# Designing an antibody against head decoration protein

The target is head decoration protein: MSMQEKFETTMDNLFAASQIMPVVNDSMTIKKSQGVLKRGALLDKDGNLCTVDSGKTTISEVYAVLAEDVDTASADKSAPVYLTGEFNEDALSFKTENSAAIADFKPSARKVGIFFKKSI

The starting antibody Fv, with heavy (HC) and light (LC) chains each numbered sequentially: VH: QVQLQQSGADLVRPGASVKLSCTASGFPVIFNLMHWVKQRPEQGLEWIGRIFALKDVTKYAPKFQDKATLTADTSSNTAYLQLSSLTSEDTAVYYCGRGSKLDSWGQGTTLTVSS VL: DIVMTQSQKLMSTSVGDRVSITCKASQIVNKRVAWYQQKPGQSPKPLIYLASKRFTGVPDRFTGSGSGTDFTLTINNVQSDDLADYFCLQTHFLLRTFGAGTKLELK

Predicted complex (target, then binder):
């Protein structure tokens, strides 16, 4: 790698300023009928955008962070994801129904090497 | 230096099982995707599957779902490929590889299943 | 399953030539294609990832291009050390699939 590619690909706000643990990526199937999902979307192991139910008795377990925007309107899509890493909370997304907040997803994310950091 | 050292060549009978090893140095297996790839003597590379020990998740190509079992021993920094019910079609060179882009490869293990 | 087709099984060339090896995916794989070089008795060696980016240590006479379904590895100023088999790989889908390979030999 003799170019400044890595510098330019990290100009967005998704990654926290420093990474203690290696960022591991892979591909996964993102389920259809979720519209356009943005880079930074929190995904469960089945490729669904993370959510909570009424009363927060069922909370999606975070599996991955979406690495690229993907349009799922008409079909399941394969897309790159981050399986581990340290991410700015402000750049993460999830279903906001039922008063979901980023704090709801922190416990499961930590178990699988996904850490939420506050940006400065 | 990143290195993947694979177990030596093996000659086995049809119907048996075999367990091939891939020991990593320069990085921890637990924090990396570890892949296995089959290459038959003529040519052709076939992805068998990959393991991510941190998440305890293994994914297989459908063709190998009932043939291969991937495991890892994080204390010895070693990934394993177990092949069962061996036939002559399993005679091949088997490679381990690291990362989503297979950026490092082991030297290969030649498996011969006697006719 | 995604099929990666390398229609050229064998290519003959001369030192100093420019050679292009093609790879076609049966479905859109965006830019998630890698290329590998393999010499007899050796493991594959990484050349290109994300269609066009060189792995560390790969000479700049190796270039990659393409997006979607059509991909090309170009070797400028072929050297005798470049005589090998070349394989494409798609990583857009979890189920990785390789092309069948293209052997490059001297005339």
């Amino acid at each position: 790698m003799s170019m400044q590619e890595k510098f330019e690909t990290t100009m967005d706000n998704l990654f926290a300023a420093s990474q203690i643990m290696p960022v591991v990526n892979d591909s996964m199937t993102i389920k259809k009928s979720q519209g356009v999902l943005k880079r930074g979307a929190l995904l469960d192991k089945d490729g669904n955008l993370c959510t909570v139910d009424s009363g927060k008795t069922t909370i999606s377990e975070v599996y991955a962070v979406l690495a690229e925007d993907v349009d799922t309107a008409s079909a399941d899509k394969s897309a790159p994801v981050y399986l581990t890493g340290e991410f700015n909370e402000d750049a993460l997304s999830f279903k906001t129904e039922n008063s979901a907040a980023i704090a709801d997803f922190k416990p499961s994310a930590r178990k699988v090497g996904i850490f939420f950091k506050k940006s400065i | 230096q990143v290195q993947l050292q694979q177990s030596g060549a093996d000659l086995v009978r049809p119907g048996a099982s075999v367990k091939l090893s891939c020991t990593a140095s320069g990085f921890p297996v637990i924090f990396n995707l570890m892949h296995w790839v089959k290459q038959r003597p003529e040519q052709g590379l076939e992805w068998i599957g990959r393991i991510f020990a941190l998440k305890d998740v293994t994914k297989y190509a459908p063709k190998f779902q009932d043939k291969a079992t991937l495991t890892a021993d994080t204390s010895s920094n070693t990934a394993y490929l177990q092949l069962s019910s061996l036939t002559s079609e399993d005679t091949a060179v088997y490679y381990c590889g690291r990362g989503s882009k297979l950026d490092s490869w082991g030297q290969g293990t030649t498996l011969t299943v006697s006719s | 399953d995604i099929v990666m087709t390398q229609s050229q099984k064998l290519m003959s060339t001369s030192v100093g030539d420019r050679v292009s090896i093609t790879c076609k995916a049966s479905q859109i794989v965006n830019k998630r294609v890698a290329w590998y070089q393999q010499k007899p008795g050796q493991s594959p060696k990484p050349l290109i990832y994300l269609a066009s980016k060189r792995f560390t240590g790969v000479p700049d006479r190796f270039t990659g291009s393409g997006s979607g379904t059509d991909f090309t590895l170009t070797i400028n100023n072929v050297q005798s050390d470049d005589l090998a088999d070349y394989f494409c790989l798609q990583t857009h889908f979890l189920l990785r699939t390789f092309g069948a390979g293209t052997k490059l030999e001297l005339k």

All structures and binding effects here come from prediction, not from laboratory tests.

## LC CDR1 and its neighboring loops

The first mutant combines HC Val57→Ile and LC Arg32→Lys. The valine grazes target Tyr63, while the arginine forms a salt bridge with target Glu68 and rests on Pro80. Against the target, the pair makes for a far worse predicted binder than the start. No reliable pose emerges. Lysine keeps the charge but lacks arginine's flat tip, which may matter, though the isoleucine could also be responsible.

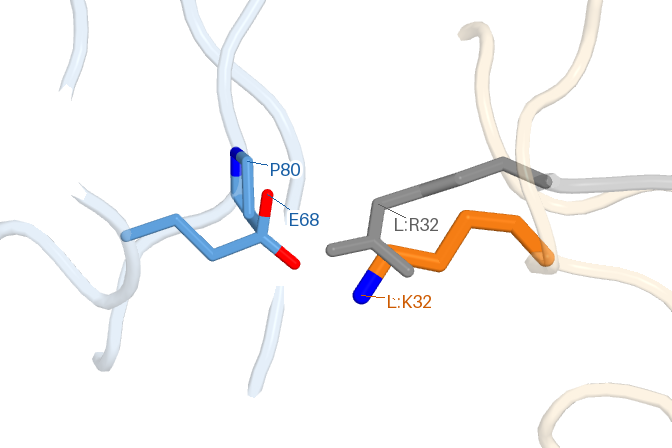
LC Arg32→Lys near target Glu68 and Pro80, with the old side chain gray, the new one orange and target residues blue. In every panel, a dashed line is a polar contact in that particular model; the text follows the consensus of the predictions, so the two can differ.

Again from the start come HC Ser100→Phe, in CDR3, and LC Arg32→Tyr. The serine touches and hydrogen-bonds to target Asn25; the arginine meets Glu68 and Pro80. Modelled in complex, this mutant is seemingly a stronger binder, and it becomes the best design so far. HC Phe100 covers target Asn25 and Asp26 and makes a backbone hydrogen bond to Glu5. LC Tyr32 hydrogen-bonds to target Glu68 and lies against Pro80, so that salt bridge is dispensable. Either ring may help by burying more surface.

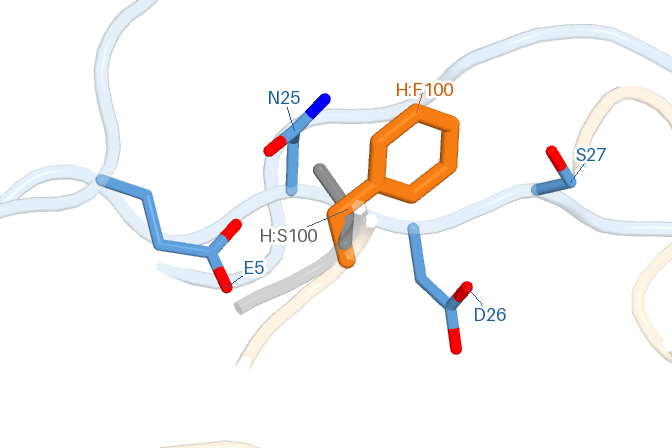
HC Ser100→Phe beside target Glu5, Asn25 and Asp26.

## The CDR3 loops and the periphery

HC Phe27→Pro alters a CDR1 residue with no stable target contact, and LC Leu94→His a CDR3 residue that brushes target Asp26 and Ser27. With both included, the binder is expected to fall far below the best design so far. The pose shifts, with the histidine only skimming target Asp26, Ser27 and Met28. Proline may distort its loop, but the contacts do not settle the cause.

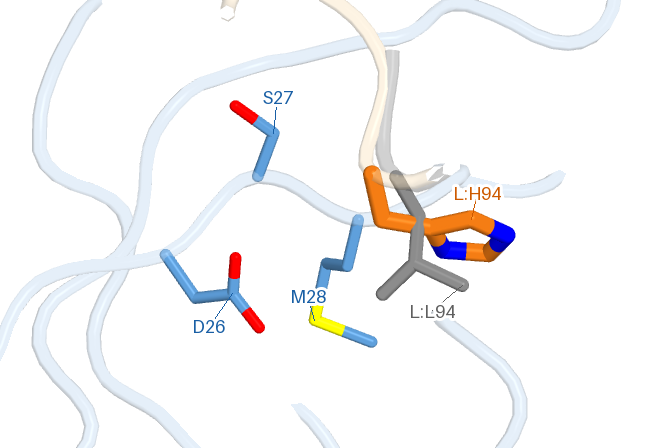
LC Leu94→His near target Asp26, Ser27 and Met28.

HC Phe100→Ser removes the ring over target Asn25 and Asp26, while LC Asn30→Thr changes a residue that does not engage the target. The binder ends up binding worse in the model. The serine regains its hydrogen bond to target Asn25 but reaches neither Asp26 nor Glu5. Since the threonine makes no steady contact, the missing ring is the likelier cause.

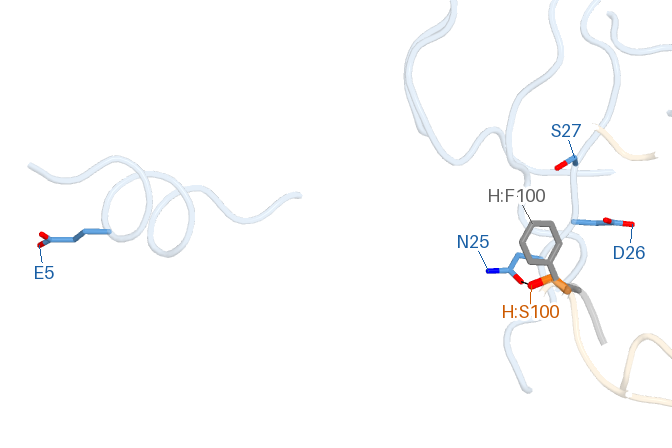
HC Phe100→Ser beside target Glu5, Asn25 and Asp26.

HC Phe100→Ser next appears with HC Phe31→Asn, which replaces a CDR1 ring lying on target Met21 and Pro22. The predicted effect on affinity is detrimental. The asparagine only grazes target Met21 and Val24, and the serine keeps just Asn25. A new backbone hydrogen bond from LC Leu94 to target Ser27 apparently cannot offset the lost nonpolar packing.

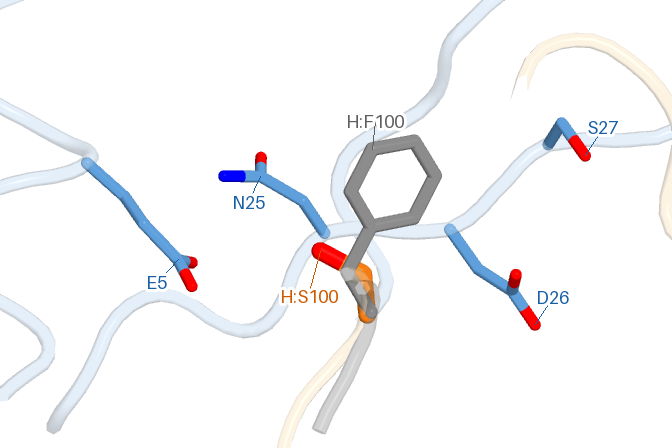
HC Phe100→Ser with target Asn25, Asp26 and Ser27.

HC Leu54→Gly and HC Gly99→Ser alter two light contacts: the leucine, in CDR2, with target Thr84 and Val112, and the glycine with target Glu5. With these changes, the modelled association seems to deteriorate. Neither new residue holds a contact. Adding or removing glycine changes backbone flexibility, so loop shape may matter as well.

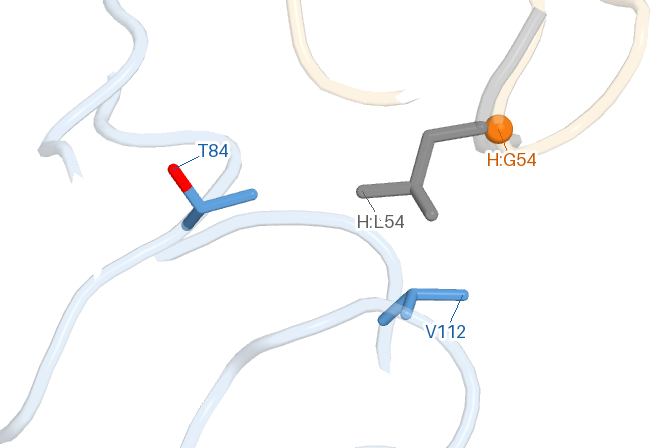
HC Leu54→Gly near target Thr84 and Val112.

HC Gly99→Leu revisits the glycine near target Glu5, alongside LC Tyr49→Thr at a framework position with no lasting contact. The pair makes for a worse predicted binder. Neither replacement engages the target, so contacts explain little. Both substitutions for HC Gly99 accompany losses, hinting that the loop prefers no side chain here.

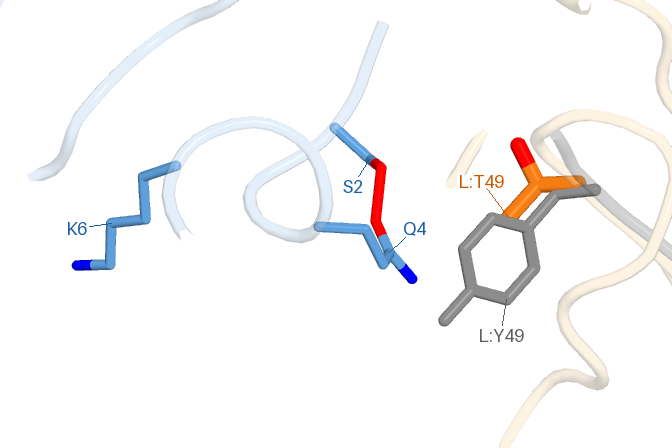
LC Tyr49→Thr near target Ser2, Gln4 and Lys6.

HC Lys101→Tyr changes a CDR3 residue with no steady contact, and LC Leu94→Ile the residue skimming target Asp26 and Ser27. The modelled mutant is seemingly a stronger binder, and both changes are carried forward. HC Tyr101 lies against target Lys6 and hydrogen-bonds to its backbone, while LC Leu50 gains contact with target Phe7. The isoleucine still touches only lightly. A better hold on the target's N-terminal stretch is a plausible, unisolated explanation.

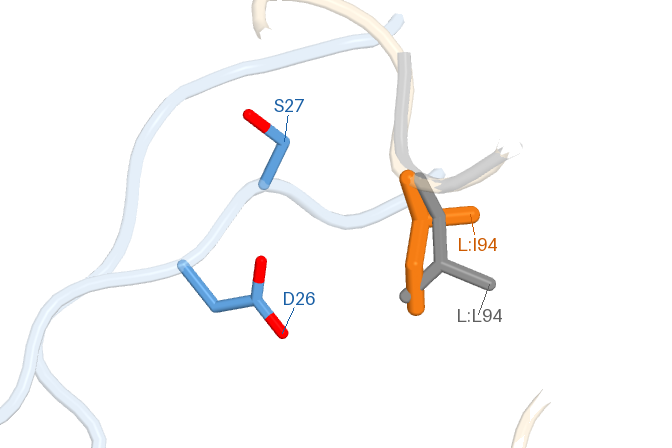
LC Leu94→Ile beside target Asp26 and Ser27.

HC Phe100→Thr replaces the ring, now touching target Phe7, Asn25 and Asp26, and LC Tyr49→Phe removes a hydroxyl with no steady target partner. With both included, the binder is expected to underperform the best design so far. Threonine hydrogen-bonds to the side chain and backbone of target Asn25, and HC Lys55 and LC Ile94 each gain a hydrogen bond. However, HC Tyr101 releases target Lys6, and LC Lys31 loses a salt bridge with target Glu8. As with serine, polar bonds seem a poor substitute for the ring's coverage.

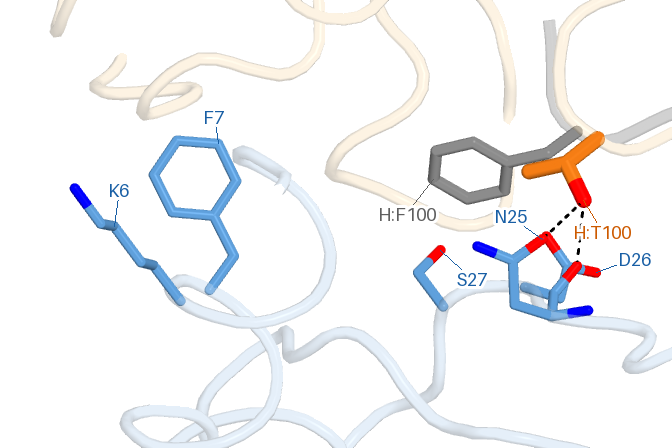
HC Phe100→Thr among target Phe7, Asn25 and Asp26.

## The target's strands and the loops over them

HC Leu33→Phe enlarges a CDR1 residue seated on target Val24 and Asp26. It comes with LC Tyr32→Val, replacing the ring that contacts target Phe7, Glu68 and Pro80. The binder ends up binding far worse in the prediction, with no dependable pose. Phenylalanine may crowd the center, and valine is probably too short to reach target Glu68.

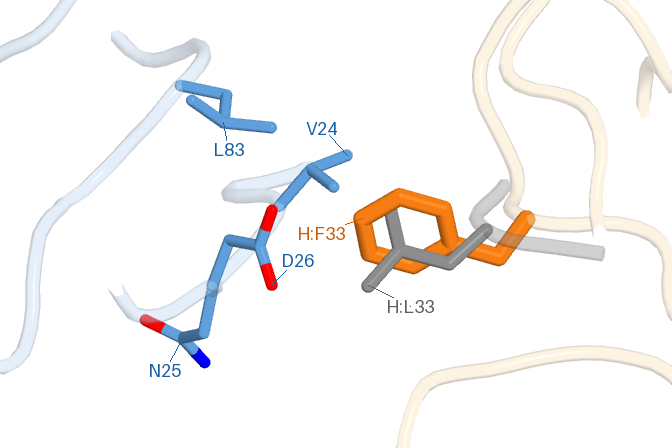
HC Leu33→Phe beside target Val24, Asp26 and Leu83.

HC Leu54→Tyr and HC Lys55→His are neighbors in CDR2. The leucine brushes target Thr84 and Val112; the lysine touches target Tyr63, Leu83 and Val112, hydrogen-bonding to the backbone of the first two. The computed effect on affinity is beneficial, making this the best design so far. HC Tyr54 spreads across target Met21, Thr84 and Gly113. HC His55 gives up target Tyr63 but contacts Leu83 and Val112 and hydrogen-bonds to both backbones. Together, the rings probably fit this largely nonpolar patch more fully while still satisfying its backbone groups.

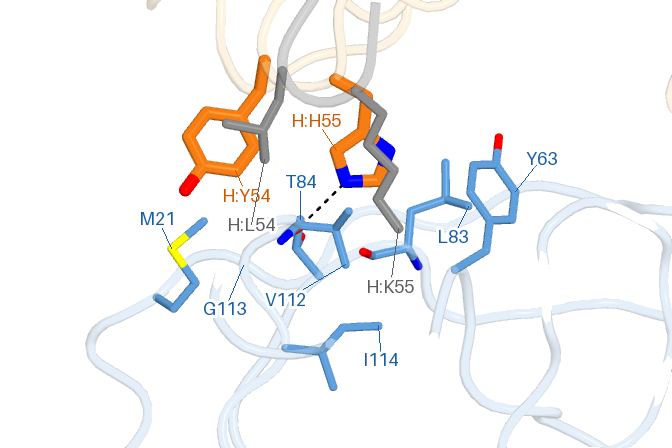
HC Leu54→Tyr and HC Lys55→His with target Met21, Leu83, Thr84, Val112 and Gly113.

HC Arg50→Met replaces a CDR2 residue salt-bridged to target Asp26, while LC Tyr49→Arg alters the noncontacting framework position. The modelled association seems to deteriorate sharply, and no credible pose is found. Methionine cannot pair with a carboxylate, so it may leave target Asp26 poorly compensated, although the framework change could contribute.

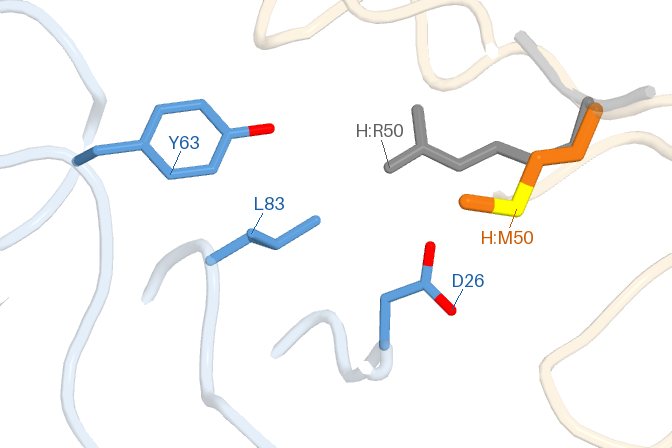
HC Arg50→Met, laid onto the earlier design's pose, near target Asp26, Tyr63 and Leu83.

HC Phe52→Lys and HC Phe100→Ile replace two rings, the first on target Val24, Leu83 and Thr84, the second on target Asn25 and Asp26. They make for a far worse predicted binder, whose placement is uncertain. Burying lysine against valine and leucine is probably costly, and branched isoleucine may not reproduce a ring's flat surface.

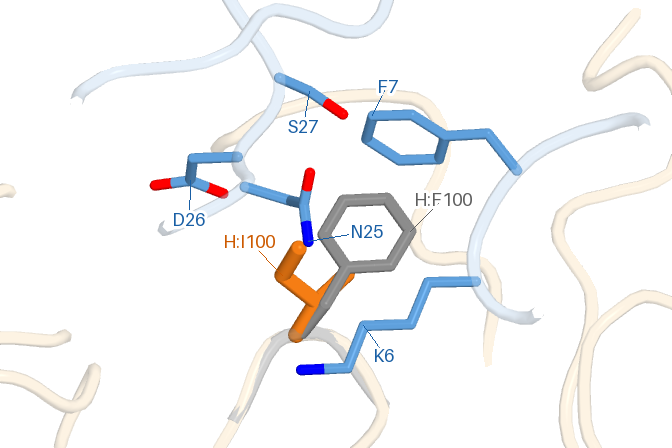
HC Phe100→Ile, laid onto the earlier design's pose, near target Phe7, Asn25 and Asp26.

HC Tyr54→Ile changes the ring on target Met21, Thr84 and Gly113, and LC Arg96→Ser the CDR3 residue forming a second salt bridge with target Asp26. In the model, this mutant is seemingly a much weaker binder, without a trustworthy pose. Losing the charge pair is a likely cause, though isoleucine may also cover less surface than tyrosine.

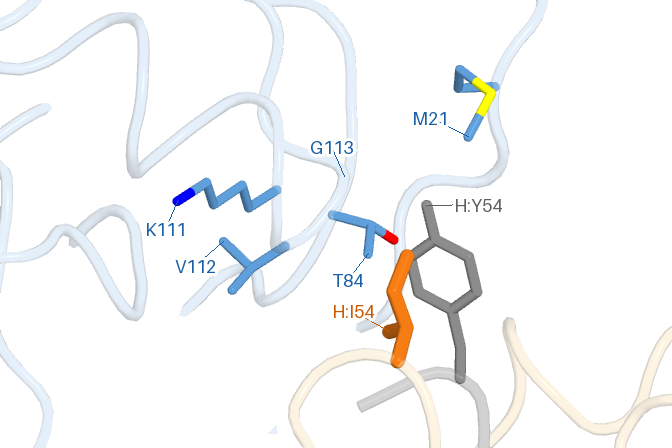
HC Tyr54→Ile near target Met21, Thr84 and Gly113.

HC Arg50→Ser and LC Tyr32→Val replace the residues bonded to target Asp26 and Glu68, respectively. With both included, the binder is expected to trail the best design so far by a wide margin. Neither short side chain holds a contact. HC Phe100 gains target Ser27, but HC Leu33 loses target Val24 and HC His55 its hydrogen bond to target Leu83. The loosening appears to spread beyond the changed sites.

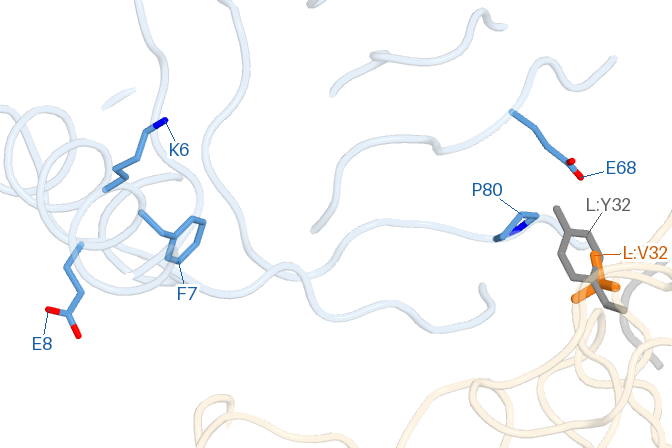
LC Tyr32→Val near target Phe7, Glu68 and Pro80.

## The Ser78 and Met21 edges

LC Leu50→Ala trims a CDR2 residue that now lacks steady contact. Its companion, LC His92→Gln, changes a CDR3 residue that rests on target Ser78 and hydrogen-bonds to it and Ser27. The binder ends up binding about as well as before in the model, and neither change is kept. Glutamine loses the packing but preserves the hydrogen bonds, probably because they depend largely on the backbone.

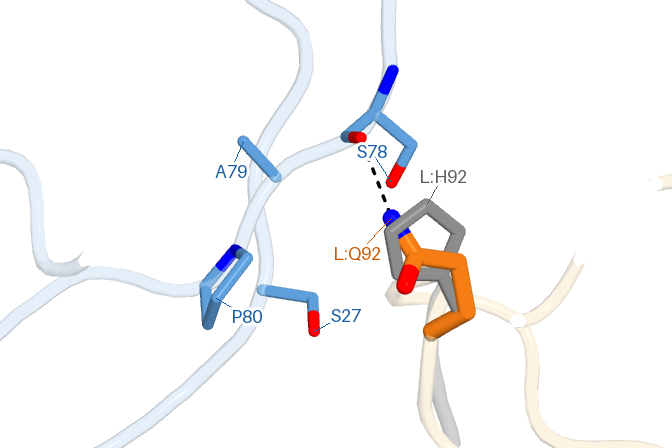
LC His92→Gln beside target Ser27 and Ser78.

HC Phe31→Trp enlarges the ring on target Met21 and Pro22, and LC Asn30→Phe replaces a residue grazing target Glu68. The predicted effect on affinity is detrimental. Tryptophan adds target Thr84, and LC Leu50 reaches target Glu8, but the new phenylalanine finds no steady partner. Meanwhile, HC Tyr54, HC Phe100 and LC Tyr32 lose their packing against target Met21, Asn25 and Glu68, respectively. The added bulk may displace useful neighbors.

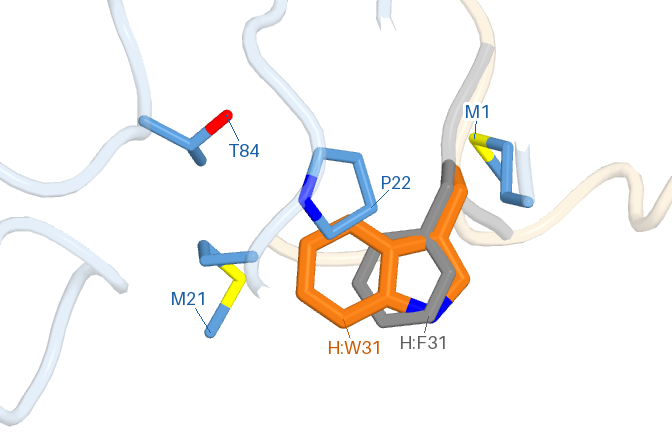
HC Phe31→Trp with target Met21, Pro22 and Thr84.

## What the target wants

The best design overall carries HC Leu54→Tyr, Lys55→His, Ser100→Phe and Lys101→Tyr, with LC Arg32→Tyr and Leu94→Ile. It has a confidently modelled interface and is predicted to bind far better than the start.

Its sequence is: VH: QVQLQQSGADLVRPGASVKLSCTASGFPVIFNLMHWVKQRPEQGLEWIGRIFAYHDVTKYAPKFQDKATLTADTSSNTAYLQLSSLTSEDTAVYYCGRGFYLDSWGQGTTLTVSS VL: DIVMTQSQKLMSTSVGDRVSITCKASQIVNKYVAWYQQKPGQSPKPLIYLASKRFTGVPDRFTGSGSGTDFTLTINNVQSDDLADYFCLQTHFILRTFGAGTKLELK

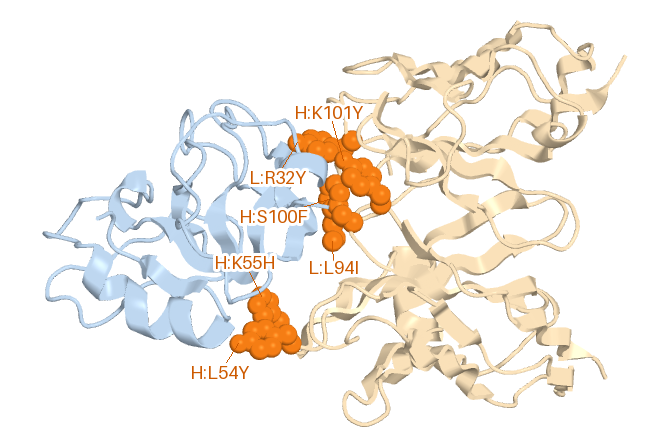
The final complex, with the target pale blue, the binder pale orange and side chains that differ from the start as orange spheres.

The predictions favor two arginines, HC Arg50 and LC Arg96, paired with target Asp26, with HC Leu33 and HC Phe100 packed alongside. They favor rings over the target's nonpolar surface: HC Phe31 on Met21 and Pro22, HC Phe52 on Val24 and Leu83, and HC Tyr54 on Met21 and Thr84. HC His55 supplies hydrogen bonds to the target backbone at Leu83 and Val112.

LC Tyr32 suits target Glu68 and Pro80 by offering both a hydroxyl and a ring. LC Thr91, His92 and Phe93 hold target Ser27 and Ser78, largely through backbone bonds, and glutamine is tolerated at LC 92. Contacts with the target's N-terminal stretch come and go, so they look less dependable.

The predictions argue against removing either central arginine, shortening LC Tyr32, placing small polar residues at HC 100 or a charge at HC 52, replacing HC Gly99, and adding bulk at HC 31 or 33. Because every mutant pairs two changes, these preferences for individual positions remain inferences.